# Substitutions in a minibinder for RNA polymerase subunit sigma-70

The target was RNA polymerase subunit sigma-70 from Bacillota.

Target sequence: MDETRRIFVFEKKLVKKLIFDEGEIETLIQENYKCIYRYCFYHVRNREVAQDITQDVFLKFIKEIDRYKEYGRLKNYLYVIAKNSIRDYIRKTKNVNLKLVEEGYDDGGIDKKLMQMSIWEALDSLDDLDKEIIILRYYQELRIKDISQIIDIPASTVRYKLKNAEKTLKNRLEL

Starting binder: SRVLRFIREYRRRNPEQRDRVDAILRAYERRRRRSGGGDSTSADIRLLAAFMPLLDFGDEDAEQ

The two are predicted to dock like this:
């Protein structure tokens, strides 16, 4: 009882040192967890790995929360952390065996699986930067200005690469 | 298109997702009309991106 009460008081004092209170941080995590998780998933295509990376993203975010000012918005900072964490994971593991097929399969039949595979193959036909821009623009619905800050590429270049990537996807998927 | 045909069939087979699919299709149609019959590439890619979470994550979003 006394030790539990002392730990609780210590945690309250630690929270007062943060720029945001504990409730604000919890709300930020709850509001952004799904989009960061899905962003990670679109890159690594493994639910367990995406969950692990997402947890690490939020731990790094909380540790250095004041750095968001370097990226203009908290959400942009989250994506920078996530992008770097994905890159580090891929470099460490030589990510050679990502299987969307195992996680995309349901009892809806073989047609659903074939459509998923076709879409992933089209995305994989893009180089890494073009794929990243498509994911950020269309799957994460970010503005070109924000994408430019996250990947550190001029906005005009992001627009140019996006248009080329769109043409590639349209052709490969026969849209 | 093949993707659009698949989405309509998915709607038929998955009535519990009908409202989500209809919202996606209405947004697509509005964007297509603004293109005026011209280049619809952006609208087509948005349709794909809006639909993919239903395929990739199933009903995880049903609690929203």
């Amino acid at each position: 009882m006394d030790e539990t009460r002392r730990i609780f008081v210590f945690e309250k004092k630690l929270v007062k040192k943060l720029i945001f209170d504990e409730g604000e941080i919890e709300t930020l995590i709850q509001e952004n967890y799904k989009c960061i998780y899905r962003y990670c998933f679109y890159h690594v295509r493994n639910r367990e790995v995406a969950q692990d990376i997402t947890q690490d993203v939020f731990l790094k975010f909380i540790k250095e929360i004041d750095r968001y000012k370097e990226y203009g918005r908290l959400k942009n900072y989250l994506y920078v952390i996530a992008k770097n964490s994905i890159r580090d994971y891929i470099r460490k593991t030589k990510n050679v065996n990502l299987k969307l097929v195992e996680e995309g399969y349901d009892d809806g039949g073989i047609d659903k699986k074939l459509m998923q595979m076709s879409i992933w193959e089209a995305l994989d036909s893009l180089d890494d930067l073009d794929k990243e821009i498509i994911i950020l623009r269309y799957y994460q619905e970010l503005r070109i200005k924000d994408i430019s800050q996250i990947i550190d590429i001029p906005a005009s270049t992001v627009r140019y690469k996006l248009k080329n990537a769109e043409k590639t996807l349209k052709n490969r998927l026969e849209l | 298109s093949r993707v659009l045909r698949f989405i309509r069939e998915y709607r038929r087979r998955n009535p519990e997702q009908r409202d989500r699919v209809d919202a996606i299709l209405r947004a697509y149609e509005r964007r297509r009309r603004r293109s005026g019959g011209g280049d619809s590439t952006s609208a087509d890619i948005r349709l794909l991106a809006a639909f993919m979470p239903l395929l990739d994550f199933g009903d995880e979003d049903a609690e929203q």

All structures and binding outcomes here were computed, and none was measured experimentally.

## Variant 1: F6→Q + D56→I

The F6→Q + D56→I variant was predicted to bind about as strongly as the starting design, which remained the incumbent. In the binder's first helix, F6 had rested against target D111, K112 and M115, whereas glutamine reached only M115.

In the third helix, I56 gave up aspartate's hydrogen bond to target Q116 but added nonpolar contact with target W120. A loss at one site may have offset a gain at the other.

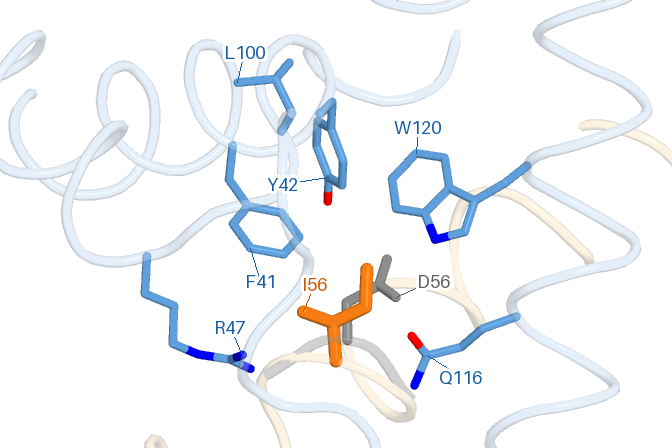
D56→I, with the old side chain in gray, the new one in orange and target residues including F41, R47, Q116 and W120 in blue. Throughout, dashed lines are the polar contacts of just the one model drawn; the text follows the consensus of the predictions, so the two can differ.

## Variant 2: F6→L

The F6→L substitution seemed to hurt predicted binding and was dropped. Leucine kept target M115 but missed D111 and K112, and the salt bridge from binder D44 to target K170 also disappeared. Hydrophobicity alone apparently could not replace the ring's broad surface.

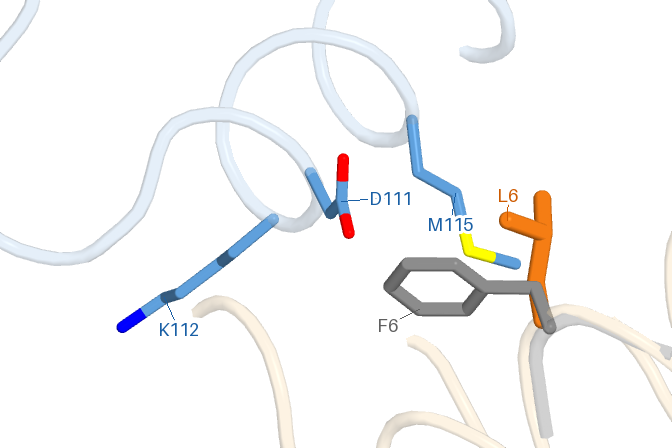
F6→L beside target D111, K112 and M115.

## Variant 3: F6→A

F6→A was unfavorable for modelled binding, so phenylalanine stayed. Like glutamine and leucine, alanine touched only target M115, suggesting that this position needed enough reach to cover D111 and K112 too.

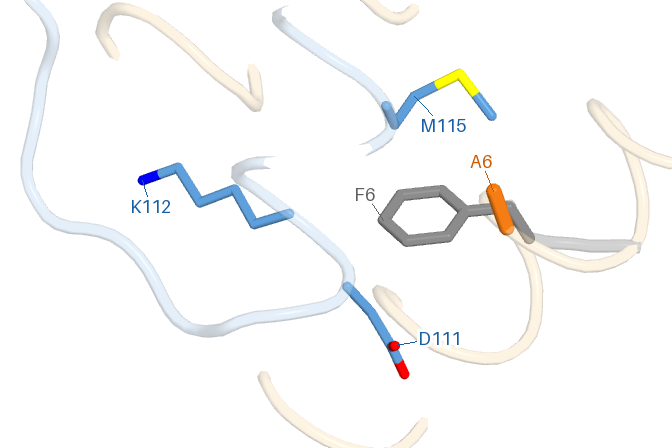
F6→A beside target D111, K112 and M115.

## Variant 4: L55→Y

Introducing L55→Y into the third helix decreased predicted affinity, and the incumbent stood. Leucine had nestled against target K112 and Q116, with a backbone hydrogen bond to the latter. Tyrosine retained only K112, and binder D44 lost its salt bridge to target K170. The larger ring probably fitted this spot poorly.

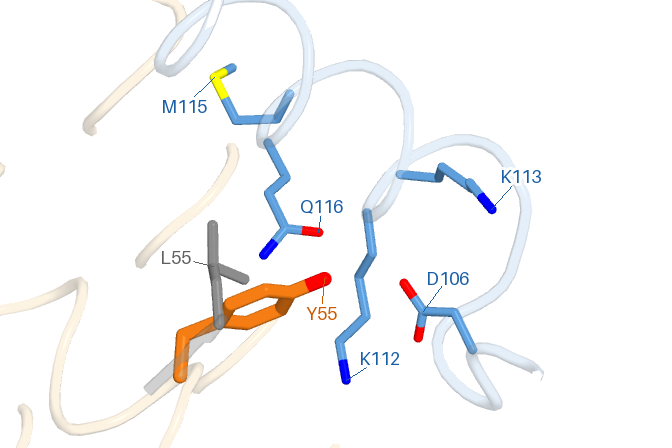
L55→Y with target residues including K112, M115 and Q116.

## Variant 5: R46→Y + D61→E

R46→Y + D61→E, both in the third helix, was expected to leave binding roughly intact and was not adopted. Tyrosine removed a positive charge near target R137 while preserving contact with target Y138. Glutamate maintained aspartate's salt bridge to target R38. Elsewhere, binder T41 lost its hydrogen bond to target K170.

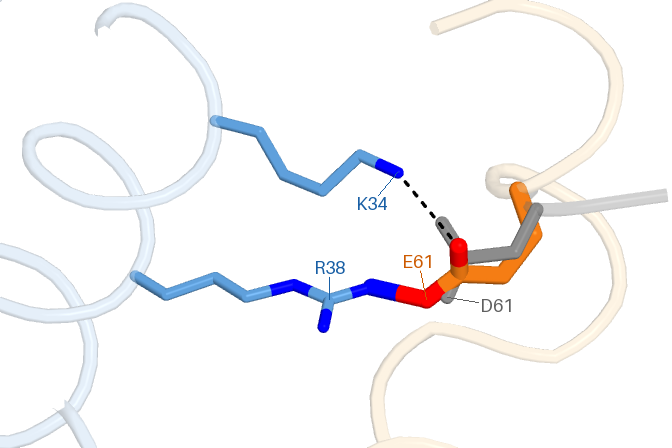
D61→E near target K34 and R38.

## Variant 6: T41→Q + I45→K

The T41→Q + I45→K variant was predicted to bind far less strongly than the incumbent and was discarded. Early in the third helix, T41 had touched target E166 and K170, while I45 lay against target Y138, E166 and L169.

The variant could not be placed reliably on the target, so its contacts were unknown. Burying lysine's charge in a largely nonpolar site was a plausible cause, but the pair did not isolate it.

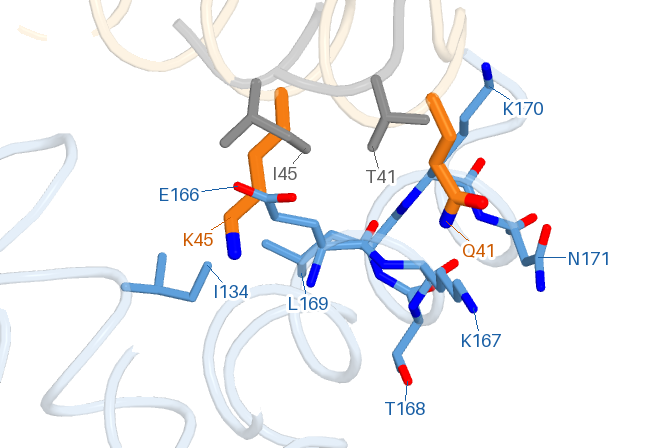
T41→Q + I45→K laid onto the earlier design's pose, near target E166, L169 and K170.

## Variant 7: S42→E + M52→H

The S42→E + M52→H change seemed to help predicted binding greatly, and this variant became the incumbent. Both positions lay in the third helix. E42 replaced serine's hydrogen bond to target Y138 with a packing contact. H52 kept methionine's contacts with target I119 and Y139, reached W120 and formed a hydrogen bond to Y139.

A compact ring with polar nitrogens may suit such aromatic surroundings, where a tyrosine offers a hydrogen-bond partner. Still, neither substitution was tried alone, so the credit belonged to the pair.

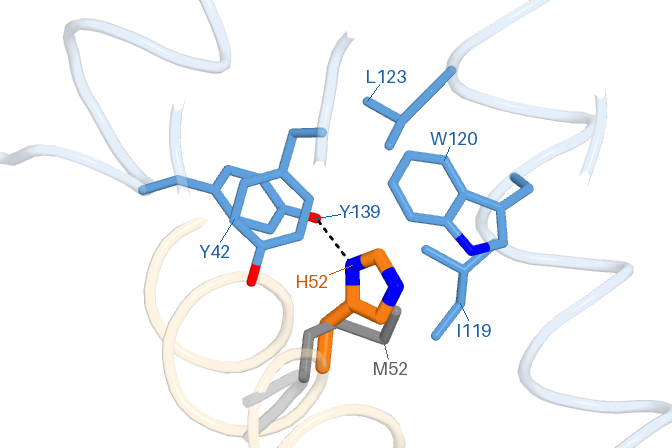
M52→H among target residues including I119, W120 and Y139.

## Variant 8: T41→W

T41→W was computed to be unfavorable relative to the new incumbent and was rejected. Threonine had leaned on target E166 and K170, while tryptophan touched K167 and K170. Its bulk may have been awkward here, though that exchange alone did not clearly explain the loss.

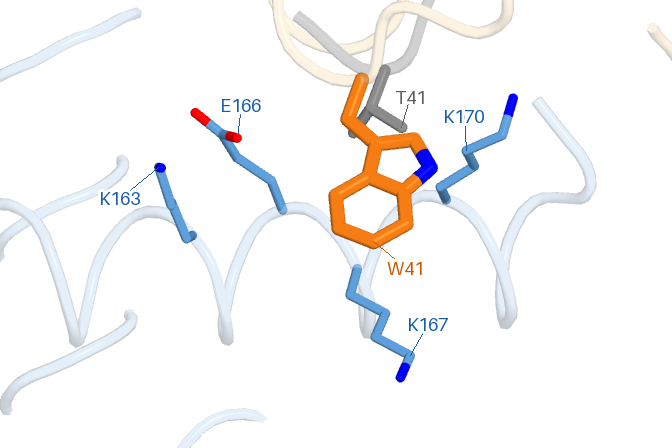
T41→W beside target K163, E166, K167 and K170.

## Variant 9: E42→M + D56→M

Introducing E42→M + D56→M left predicted affinity about unchanged, and neither was kept. M42 touched target Y138, as glutamate had. M56 gained target Y42 and W120 but surrendered the hydrogen bond to Q116, while binder V3 lost touch with target M115. These gains and losses may have balanced.

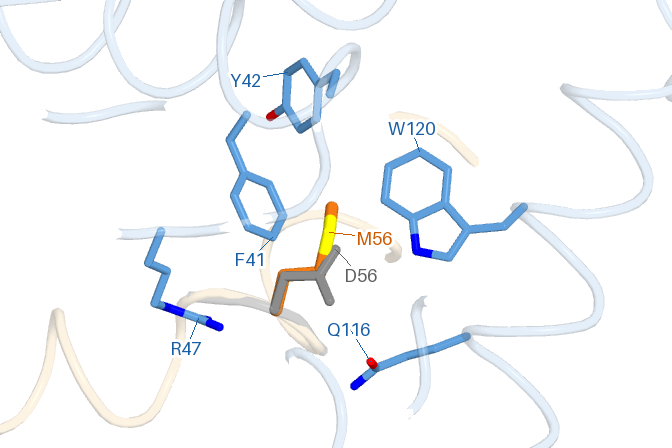
D56→M among target F41, Y42, R47, Q116 and W120.

## Variant 10: N14→H

N14→H was expected to leave binding much as it was, and the incumbent stayed. Neither side chain at this loop position made lasting contact with the target.

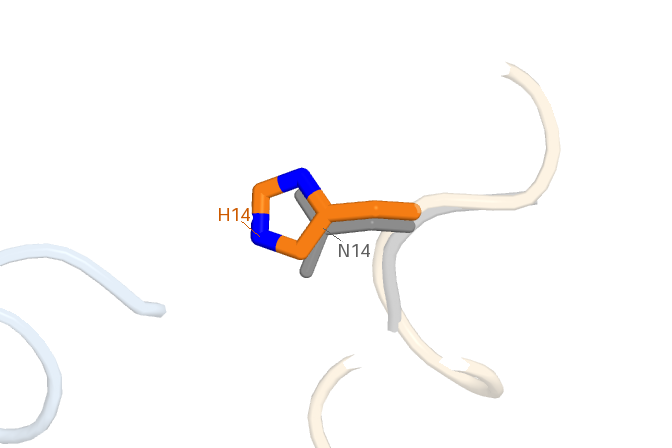
N14→H, with no target residue close enough to draw.

## Variant 11: D56→I

The D56→I variant was predicted to bind more strongly than the incumbent and replaced it, carrying E42 and H52 forward. Isoleucine preserved contact with target F41 and the backbone hydrogen bond to R47. It lost the hydrogen bond to target Q116 but gained Y42 and W120, aromatic neighbors that plausibly preferred a hydrophobic partner to a charged one.

Why had earlier attempts here brought no gain? In variant 1, losing F6 may have masked the benefit. In variant 9, methionine reached the same neighbors, so either its flexibility or the accompanying E42→M may have mattered.

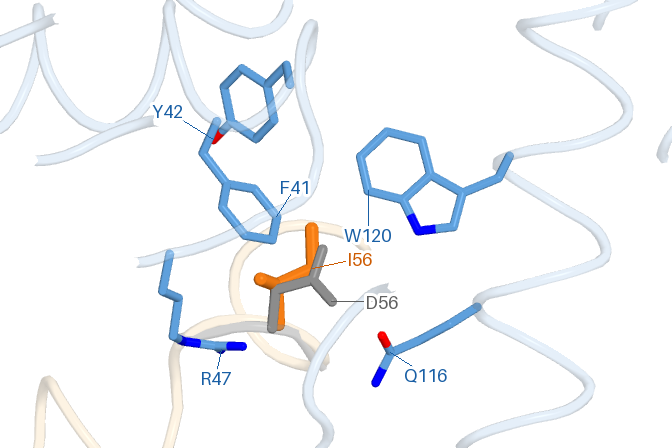
D56→I among target F41, Y42, R47, Q116 and W120.

## Variant 12: N14→H

On the updated incumbent, N14→H seemed to do nothing for predicted binding and was again left out. The loop residue still had no stable target partner. Elsewhere, binder S40 gained a hydrogen bond to target K170, while binder L55 lost its backbone bond to target Q116.

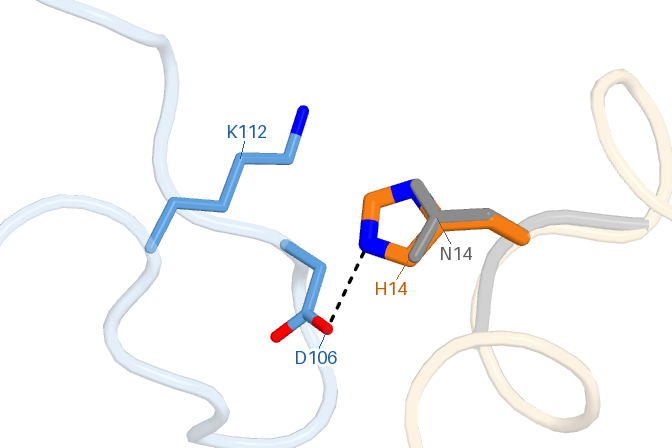
N14→H with target D106 and K112.

## Variant 13: A49→L

A49→L was unfavorable for predicted binding, so alanine stayed. Both side chains met target Y138 and Y139 from the third helix, but leucine altered contacts elsewhere. Binder T41 and I45 gained interactions with target K170, while binder S1 and E42 lost target L175 and Y138, respectively. The extra bulk may have nudged the helix out of a close fit.

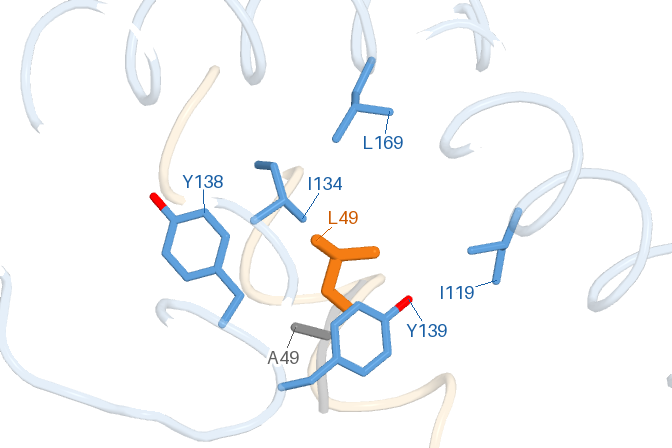
A49→L facing target residues including Y138 and Y139.

## Variant 14: Q17→L

Introducing Q17→L left computed affinity essentially unchanged, and it was not retained. Neither residue at this second-helix position engaged the target steadily, and contact shifts elsewhere brought no net benefit.

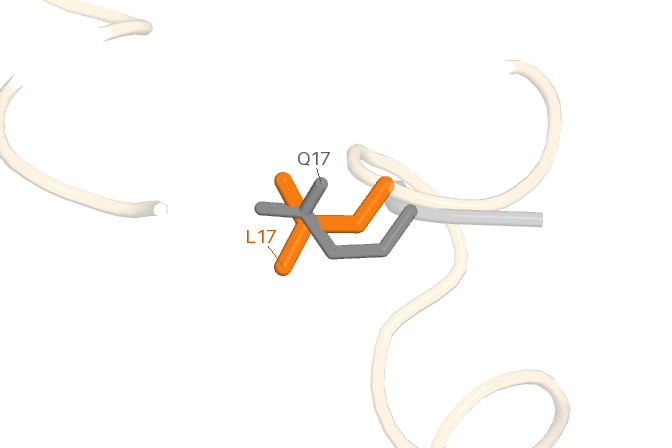
Q17→L, with no target residue near enough to show.

## Variant 15: R34→A

R34→A was predicted to leave binding intact, and the incumbent held. This second-helix arginine had no persistent target contact to lose, and alanine added none.

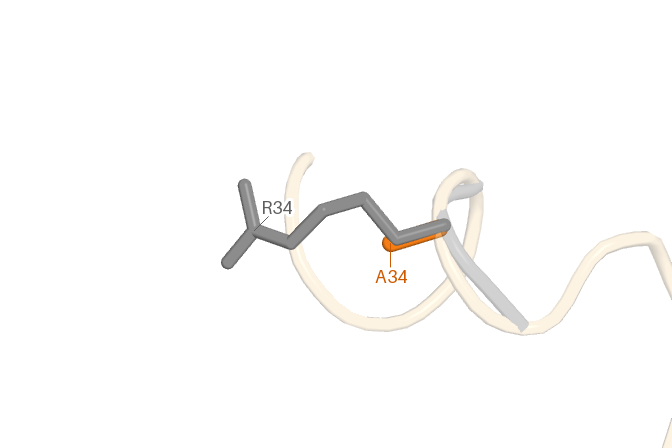
R34→A, with no target residue within drawing range.

## Variant 16: E63→Q

The E63→Q variant was modelled as binding about as strongly as the incumbent and was set aside. Near the end of the third helix, neither the charged nor the neutral side chain had a steady target partner.

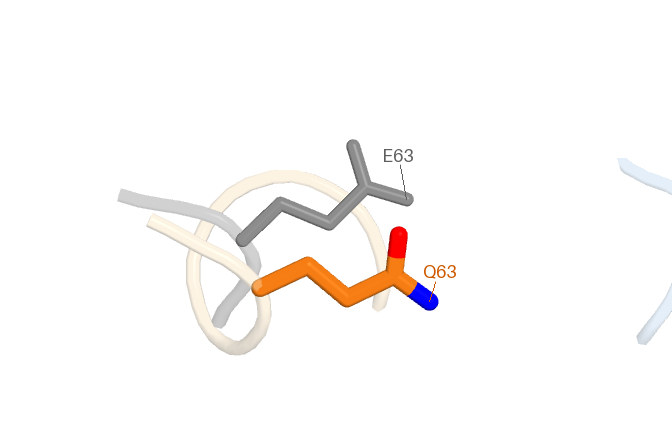
E63→Q, with no target residue close enough to appear.

## Variant 17: R46→H

The R46→H change seemed to make little difference to predicted binding, so arginine remained. Histidine kept contact with target Y138 and removed the like-charge pairing with target R137. Together with variant 5, this suggested that the apparent repulsion cost little.

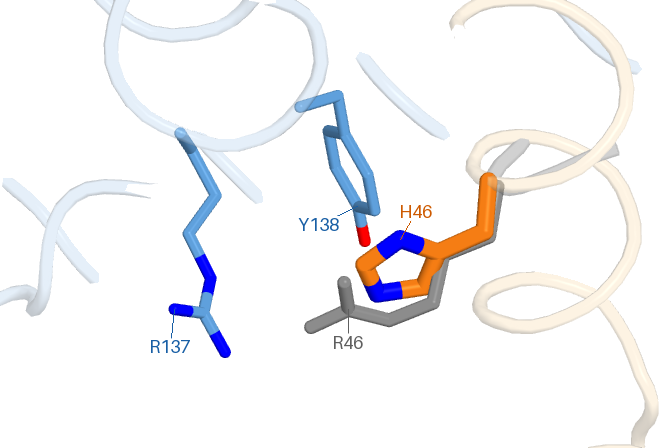
R46→H beside target R137 and Y138.

## Variant 18: I45→K

I45→K alone was strongly unfavorable for predicted binding and was rejected. Isoleucine's contacts with target Y138, E166 and L169 gave way to a different binder pose, in which lysine formed salt bridges with the target's D52 and D56 and touched its L59.

The original site probably could not accommodate the charge, which could also account for variant 6. New salt bridges in a displaced pose were no sign of improvement.

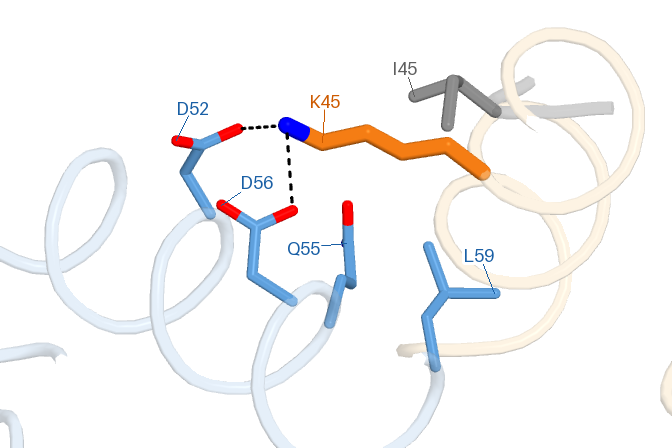
I45→K with the old binder laid onto the new pose, near target D52, Q55, D56 and L59.

## Variant 19: H52→W + E60→Q

Introducing H52→W + E60→Q sharply decreased predicted affinity, and the incumbent stood. Tryptophan added contacts with target Y42 and Q116 but lost the hydrogen bond to Y139, while binder I56 exchanged target Y42 for Q116. Further along the third helix, Q60 only grazed target R47, with which glutamate had formed a salt bridge. Crowding, lost polar interactions or both could have been responsible.

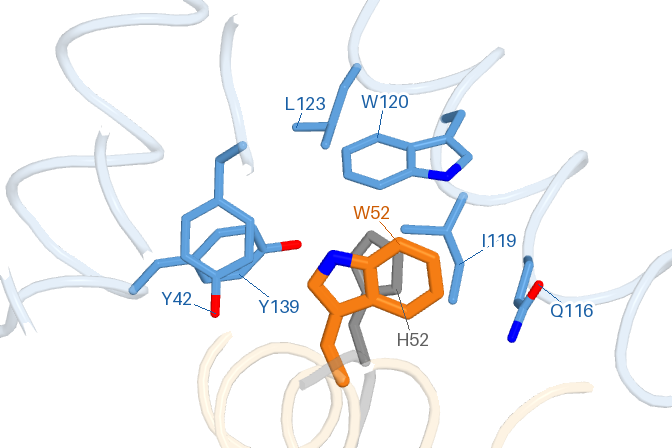
H52→W among target residues including Y42, Q116, W120 and Y139.

## The final design

The best design was variant 11, carrying S42→E + M52→H + D56→I. It was predicted to bind far better than the start, with a confidently modelled interface.

Final binder: SRVLRFIREYRRRNPEQRDRVDAILRAYERRRRRSGGGDSTEADIRLLAAFHPLLIFGDEDAEQ

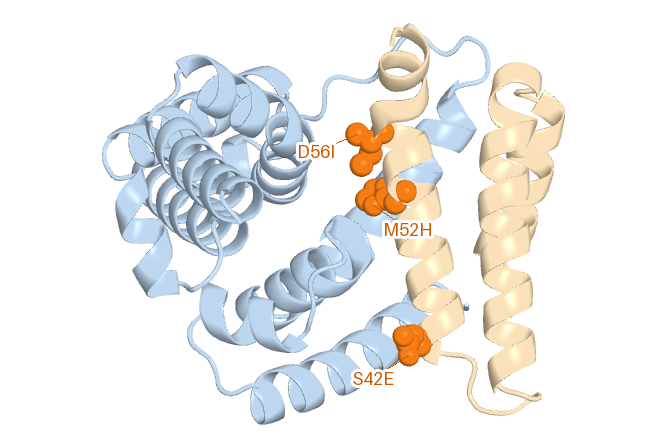
The whole final complex, with the target in pale blue, the binder in pale orange and the side chains from S42→E + M52→H + D56→I as orange spheres.

## What this target wants from a binder

The predictions favored an interface carried mainly by the binder's third helix. Its nonpolar core placed I45 against target Y138 and L169, a small A49 against Y138 and Y139, L55 against K112 and Q116, and a branched I56 among F41, Y42 and W120. Binder L48 and F57 extended this surface but were never varied. From the first helix, aromatic F6 covered target D111, K112 and M115 better than any replacement tried.

Among polar residues, the predictions favored binder E42 and H52 together, with the histidine hydrogen bonding to target Y139. Acidic binder residues D44, E60 and D61 paired with target K170, R47 and K34/R38, respectively, although their individual value was not established.

The predictions argued against lysine at binder position 45, smaller side chains at 6, bulkier ones at 41, 49 or 55, and tryptophan at 52 combined with loss of the charge at 60. Substitutions away from the interface, or relief of the like charge at 46, offered no predicted gain.